The binder covered a mostly helical patch on a kinase-like protein from Bryobacterales, where small and hydrophobic residues lay among the charged side chains of arginine, lysine and glutamate.

Target sequence: MRIVVLVGLPGSGKSSYLERMGVTGLSSDAIRLLLADDATDQTIHEQVFQTMRYLLRQRLAIGREVSYIDATNLRPEERRPYVGIGKSYGCQLEAVFFDVPLEVCRARNAARHRVVPEEAMVKMAAKLVPPTTAEGFDRVVVVG

Starting design, a 68-residue minibinder: SEEEERMRERFRSLVEWLKEQLPEMSPEEVRAFLEDVPFDELQGYSKDKKLIEEGRRLFQRMLAKARQ

In silico complex, binder last:
């Protein structure tokens, strides 16, 4: 079994990547919508990511071959829970880093139906730490 | 058996990784980790008594940090 952690800003190409793979990822935005009836509700962060981790564990329990973690996953501490779950289940662990310049992400984001505020984009870019195998990933794939 | 060897190696990999990660984990993160991963139950599948004892010591350190 394999866990693929996507890492990137809004507008960095995560959705297009999942479309090309023909898969539906475990999406923090989709879970936020399901829980709060509002995909932009940032007051339920803990519940969203607890649900994300629960759904991942359930997918592993029923033997799904590949699970995609579709969130920004900007920092090592945000990625660590998925690495821990993967190691406990004996999974292969992969990070896919969308190394796309902020300006390109901002342009794509501004053209989207659901727009992330530009101030939030800048703060996210400042928080972004590229993933490494030192975190426990078996490989890191860079796209962008 | 091959399954027993796979389970032992899986648990060893988890223990080694946690030893490296635990110093950087916040108490909140350790509490969340203990909810997600049944660490105590996983060590029960190993016949390697030395590995089990190492895992038990690590689990006690995690519990202590979770209380901070």
């Amino acid at each position: 079994m394999r866990i693929v952690v996507l890492v990137g800003l809004p507008g960095s190409g995560k959705s297009s990547y999942l479309e090309r793979m023909g898969v539906t990822g475990l999406s923090s935005d989709a879970i936020r919508l399901l829980l709060a009836d509002d995909a932009t509700d940032q007051t339920i962060h803990e519940q969203v990511f607890q649900t994300m981790r629960y759904l991942l564990r359930q997918r592993l329990a029923i033997g799904r071959e590949v699970s995609y973690i579709d969130a920004t996953n900007l920092r090592p501490e945000e990625r660590r829970p998925y690495v821990g779950i993967g190691k406990s289940y004996g999974c292969q662990l992969e990070a896919v880093f969308f190394d796309v310049p902020l300006e390109v992400c901002r342009a794509r984001n501004a053209a989207r139906h659901r727009v992330v505020p530009e101030e939030a984009m800048v703060k996210m870019a400042a928080k972004l730490v590229p993933p490494t195998t030192a975190e426990g990933f078996d490989r890191v794939v860079v796209v962008g | 058996s091959e399954e027993e060897e796979r389970m032992r190696e899986r648990f060893r990999s988890l223990v080694e990784w946690l030893k490296e990660q635990l110093p950087e984990m916040s108490p909140e993160e350790v509490r969340a980790f203990l909810e997600d991963v049944p660490f105590d139950e996983l060590q029960g599948y190993s016949k390697d008594k030395k590995l089990i004892e190492e895992g038990r010591r690590l689990f006690q350190r995690m519990l202590a940090k979770a209380r901070q």

All structures and all shifts in binding came from computation, not from experiment.

At the start, W17 in the binder's first helix lay against target R80, V83, G84 and K87 and hydrogen-bonded to the backbone of target E135. Binder Q21, M25 and E29 gathered around target R80, while binder D36 paired with target R53. Binder R10, L14, V37 and L42 all met target S88.

The first variant combined E28A and F59K, and predicted affinity increased. Neither position, in the binder's second and fourth helices, held a steady contact with the target before or after, and binder F33 lost its contact with target G84, so the contacts did not explain the gain. Both substitutions entered the working design.

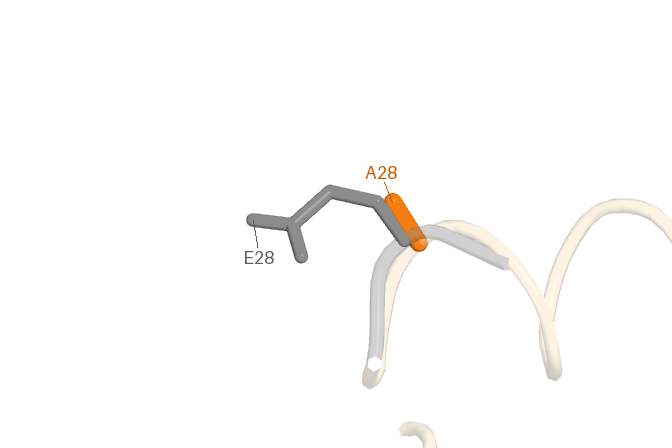
E28A, with the old side chain gray and the new one orange; target residues, blue in close-ups, are too distant to appear here. Each close-up shows one of several predicted models, with close polar atoms joined by dashes; the description keeps to bonds found in a majority of the models.

D36Y with L42F came out behind the working design in the prediction. Binder D36, in the second helix, had formed salt bridges with target R53 and R57. Tyrosine lay against both and hydrogen-bonded to R53 but offered no negative charge, while phenylalanine at 42 only grazed target S88. Either change could have been responsible.

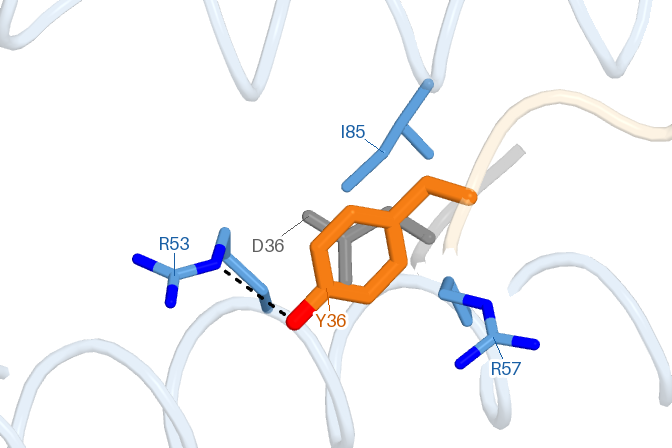
D36Y beside target R53, R57 and I85.

Together, R10L, L14N and D36F were predicted to be strongly deleterious. No reliable bound arrangement emerged. The variant removed both the arginine that had rested on target S88, Y89 and G90 and the aspartate that had paired with target R53 and R57, plausibly weakening separate parts of the interface at once.

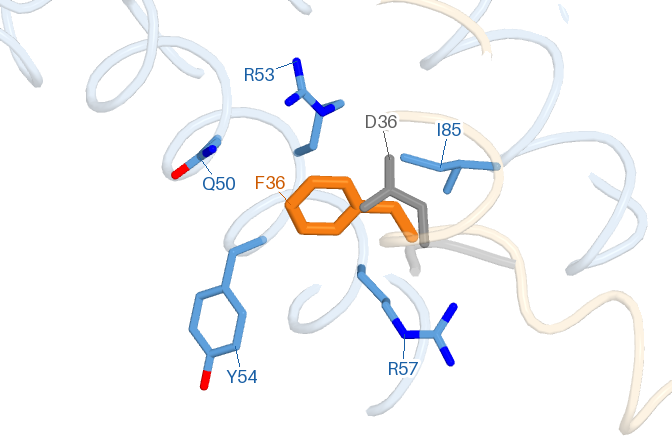
D36F with target Q50, R53, Y54, R57 and I85.

With S13N, E24A and E29L, predicted affinity decreased sharply. Binder S13 and E24 had only brushed the target, whereas E29, in the second helix, had formed a salt bridge with target R80. Leucine lay against target R80 and P81 without balancing the arginine's charge, a likely but unisolated cause.

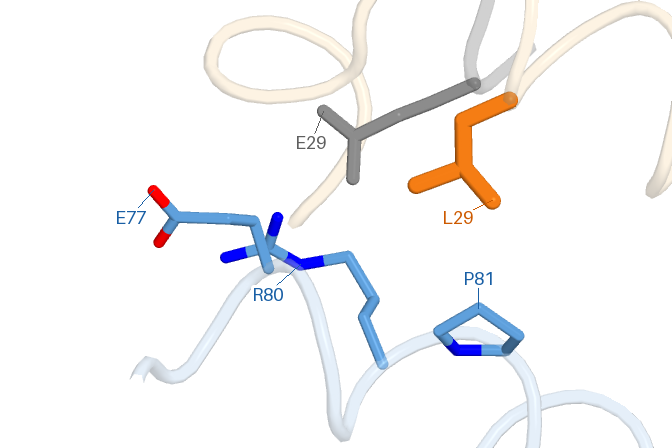
E29L near target E77, R80 and P81.

L42R alone was predicted to be neutral and was not retained. The third-helix leucine had rested on target S88, and arginine found no steady partner. Binder V37 also left S88 while binder L14 moved onto it, suggesting that contacts around this serine could be traded.

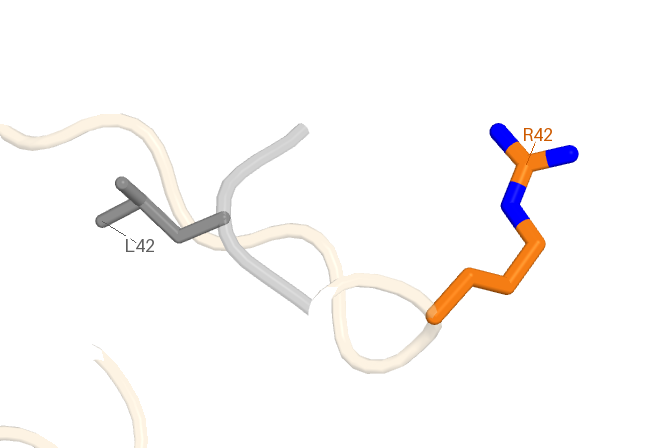
L42R, with the old binder laid onto the new pose and no target residue near enough to draw.

E29D left predicted affinity essentially unchanged, and the working design kept its glutamate. Aspartate preserved the salt bridge to target R80, so charge seemed to matter more here than side-chain length.

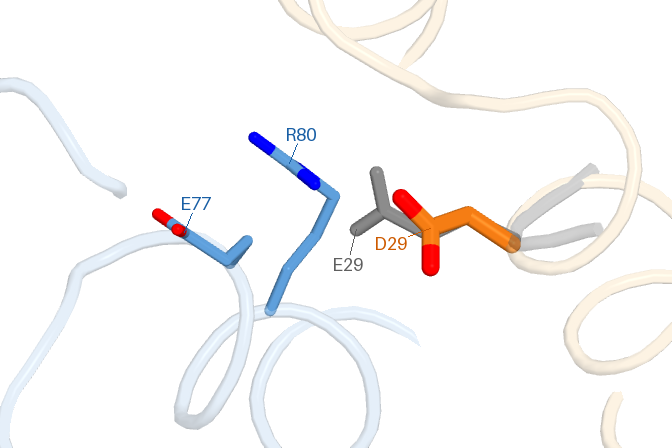
E29D alongside target E77 and R80.

L14Q was computed to be unfavorable. The first-helix leucine had only skimmed target G84 and K87. Glutamine settled against target S88, while binder R10 and V37 lost contact with that serine. A polar amide may have disturbed packing that the leucine supported.

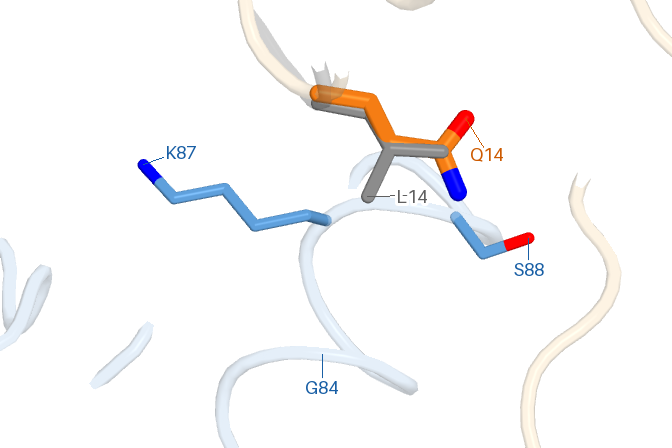
L14Q with target G84, K87 and S88.

W17T came out far behind in the prediction. Tryptophan had spread its ring across target R80, V83, G84 and K87 and donated a hydrogen bond to the E135 backbone; with threonine, the binder could not be placed reliably. Glycine leaves room on a helix surface for a broad ring, and threonine was probably too small to fill that space.

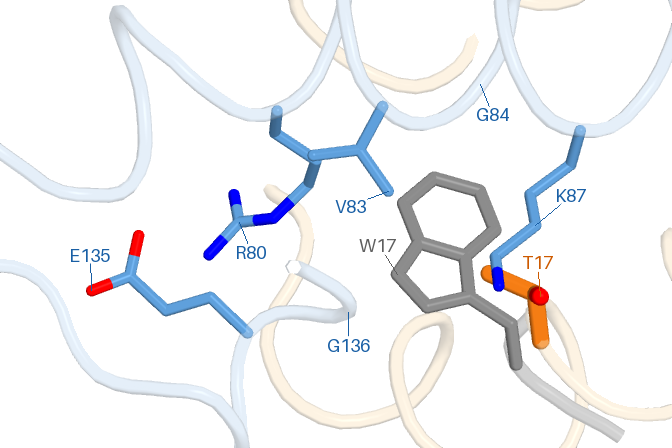
W17T among target R80, V83, G84, K87, E135 and G136.

A variant carrying S13D, E29Q and L42Y was computed to be highly unfavorable. Binder D13 gained a salt bridge with target K87, and Y42 a hydrogen bond to the backbone of target S88. At position 29, however, the salt bridge to target R80 became a hydrogen bond from a neutral amide. That lost charge may have outweighed the additions, though the effects were not separated.

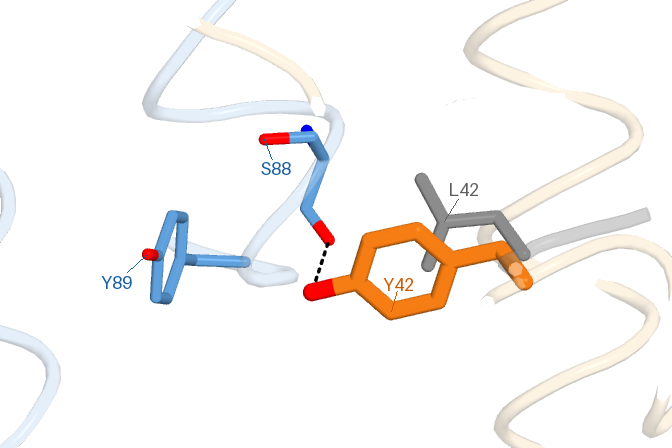
L42Y next to target S88 and Y89.

Predicted affinity decreased steeply with W17F, Q21S and L42F. Phenylalanine at 17 covered the same target residues as tryptophan but lacked the ring NH that had bonded to the backbone of target E135. Serine at 21 scarcely reached target R80, losing glutamine's hydrogen bond, while F42 stayed on target S88. The missing hydrogen bonds offered a plausible explanation.

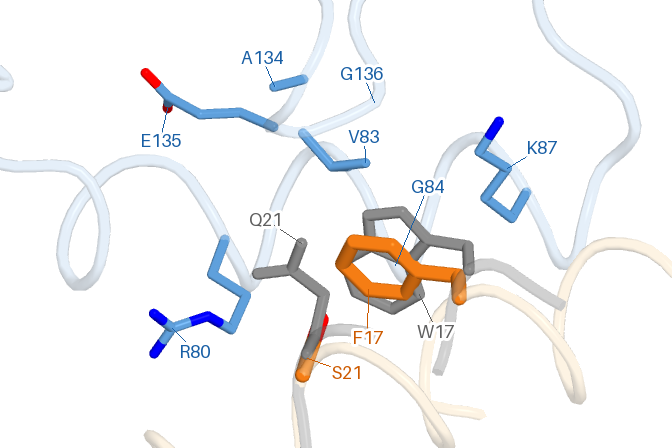
W17F and Q21S with target residues including R80, G84, K87 and E135.

The combination of E20A, Q21G and R61E was predicted to be beneficial. Binder positions 20 and 61 had no steady target contact in either form, and glycine gave up the hydrogen bond to target R80. Elsewhere, binder R10 gained a hydrogen bond to the backbone of target Y89, binder E35 gained one to target Q50, and binder E29 met target E77. The benefit may therefore have been indirect. All three substitutions joined the working design.

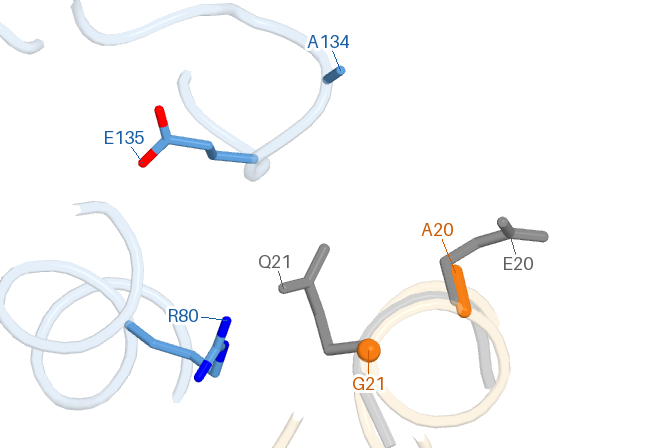
Q21G and E20A near target R80, A134 and E135.

R10K, E24A and E29I fell far behind this new working design in the prediction. No dependable complex was obtained. Binder E24 and E29 had both formed salt bridges with target R80, so the variant stripped that arginine of its acidic partners. Lysine may also have failed to reproduce the bond from binder R10 to the backbone of target Y89.

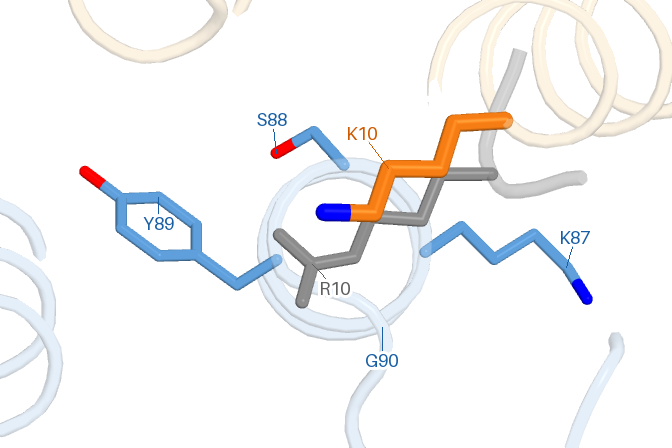
R10K beside target K87, S88, Y89 and G90.

On its own, A32E was predicted to be deleterious. The second-helix alanine had hardly reached target R53. Glutamate lay against it without forming a salt bridge, while binder E35 lost its bonds to target Q50 and R53 and binder E29 left target E77. The added acid appeared to disrupt an existing network.

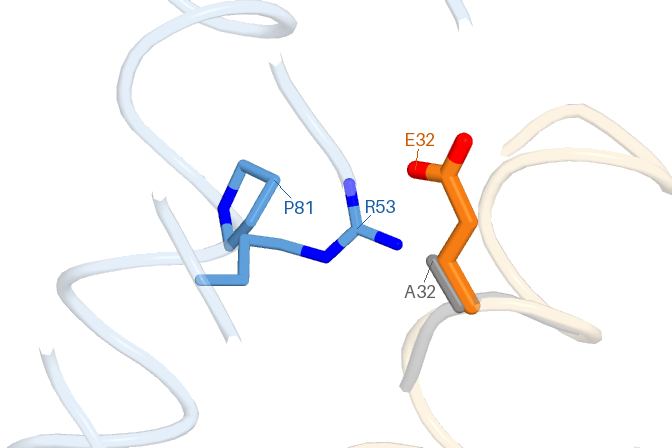
A32E with target R53 and P81.

Pairing L14Y with A32I produced a large decrease in predicted affinity. Tyrosine extended the leucine's contact with target K87 to G84 and S88, and isoleucine pressed against target R53 and P81. Binder E35 lost its salt bridge to R53, and binder R10 shifted its hydrogen bond from the backbone of target Y89 to that of S88. The extra bulk may have displaced better interactions.

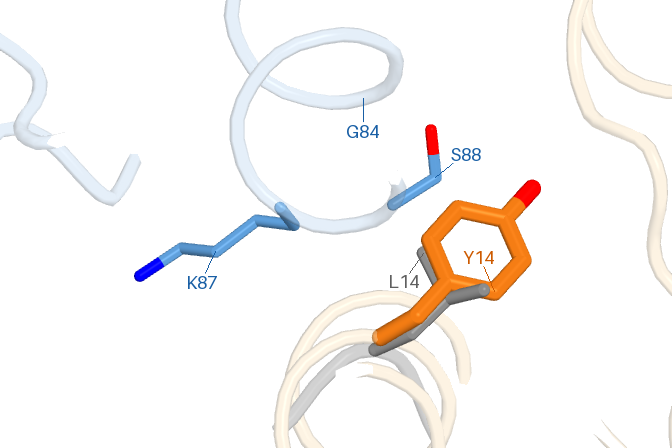
L14Y against target G84, K87 and S88.

L14Q, E29D and E35H together were computed to be strongly unfavorable. The binding geometry was too uncertain to read. Histidine replaced the glutamate that had engaged target Q50 and R53, which probably added to the cost seen earlier for L14Q. E29D had been neutral alone, although in an earlier working design.

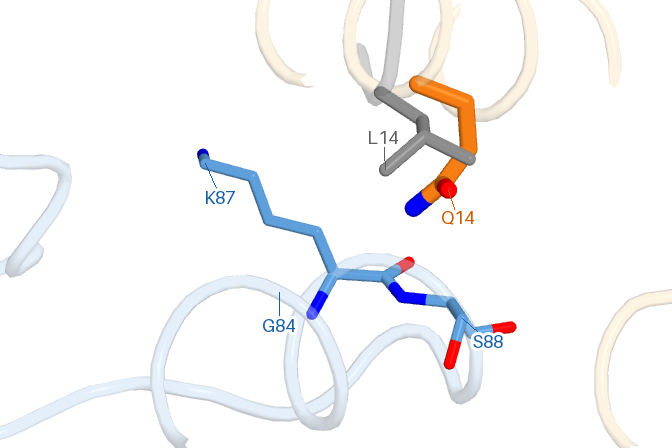
L14Q near target G84, K87 and S88.

G21Q increased predicted affinity. Where glycine had made no steady contact, the restored glutamine again hydrogen-bonded to target R80, and it was kept in the working design. This implied that the earlier gain had come from E20A, R61E or both, despite the glycine.

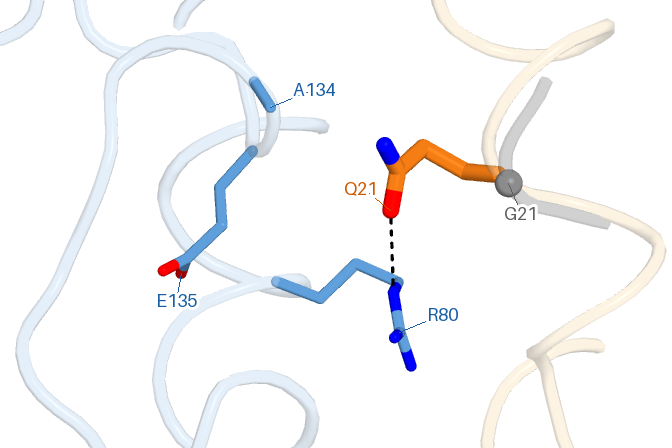
G21Q with target R80, A134 and E135.

The prediction placed E29L with V37L behind the working design. The larger loop residue at 37 reached target G84 and I85 as well as S88. But leucine at 29 again exchanged the salt bridge to target R80 for nonpolar contact, and binder E35 and D36 both lost salt bridges to target R53. Broader packing apparently did not repay the lost charge pairs.

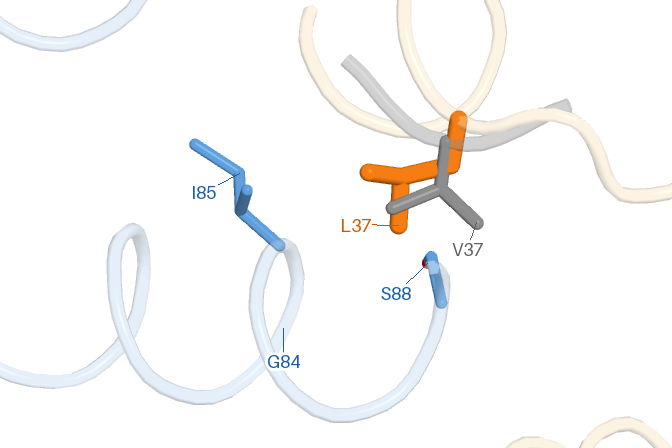
V37L beside target G84, I85 and S88.

For E29I, F33Y and E35K, the predicted effect was severely deleterious. The variant had no trustworthy placement on the target. Binder F33 had held no steady contact, but isoleucine removed a partner of target R80, and lysine put a positive charge where glutamate had paired with target R53, probably causing repulsion.

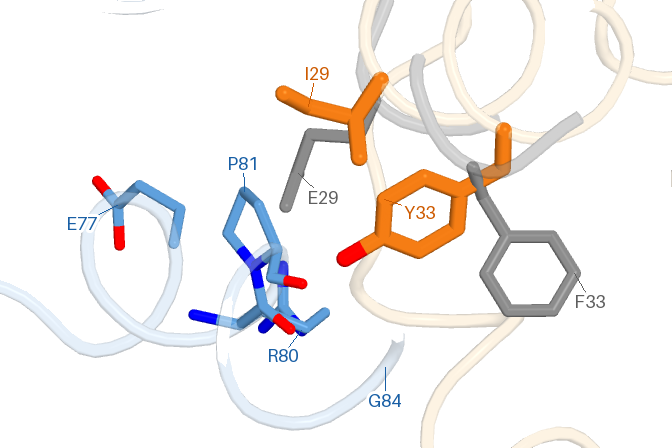
F33Y and E29I, with the variant laid onto the earlier design's pose, near target E77, R80, P81 and G84.

R10Y, Q21H and L42Y greatly decreased predicted affinity. Binder Y10 still lay on target Y89 and G90 but lost arginine's backbone hydrogen bond. Histidine at 21 left target R80 for the backbone of target A134, and Y42 bonded to the backbone of target S88. The new bonds seemed poor replacements for the old, though no single substitution could be blamed.

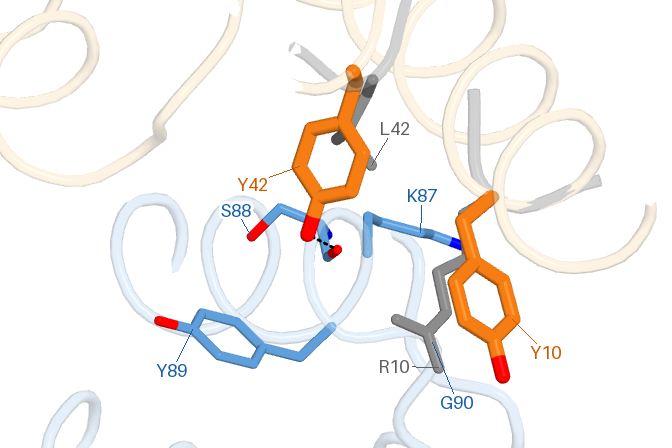
R10Y and L42Y with target K87, S88, Y89 and G90.

The best design overall was the one reached with G21Q. It differed from the start by E20A, E28A, F59K and R61E, none in steady contact with the target, and came out far ahead of it in the prediction.

Final sequence: SEEEERMRERFRSLVEWLKAQLPEMSPAEVRAFLEDVPFDELQGYSKDKKLIEEGRRLKQEMLAKARQ

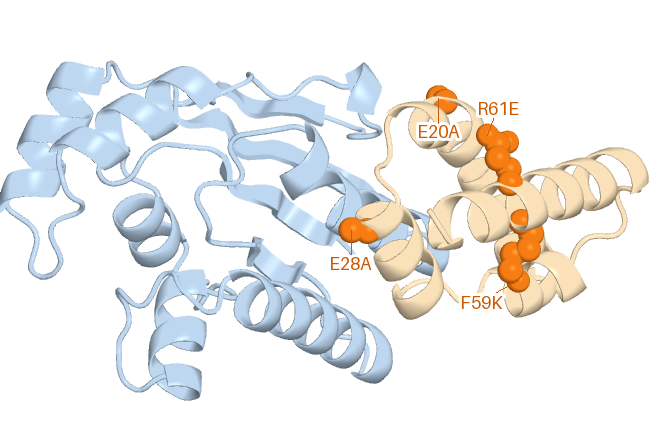
The final complex, with the target pale blue, the binder pale orange and the side chains that differ from the start as orange spheres.

The predictions favored a binder with tryptophan at 17, covering the target helix around G84 and bonding to the backbone of target E135. Target R80 was best served by glutamine at binder position 21 and an acid at 29, where glutamate and aspartate performed alike. Acids at binder 35 and 36 suited target Q50, R53 and R57, and arginine at 10 suited the backbone of target Y89, although these positions were only changed in combinations. Around target S88, the favored design kept binder L14, V37 and L42, with 42 tolerating arginine, and alanine was preferred at 32. The predictions argued against shrinking the tryptophan, neutralizing or reversing the interface acids, placing a polar residue at 14, or adding bulk at the expense of existing salt bridges.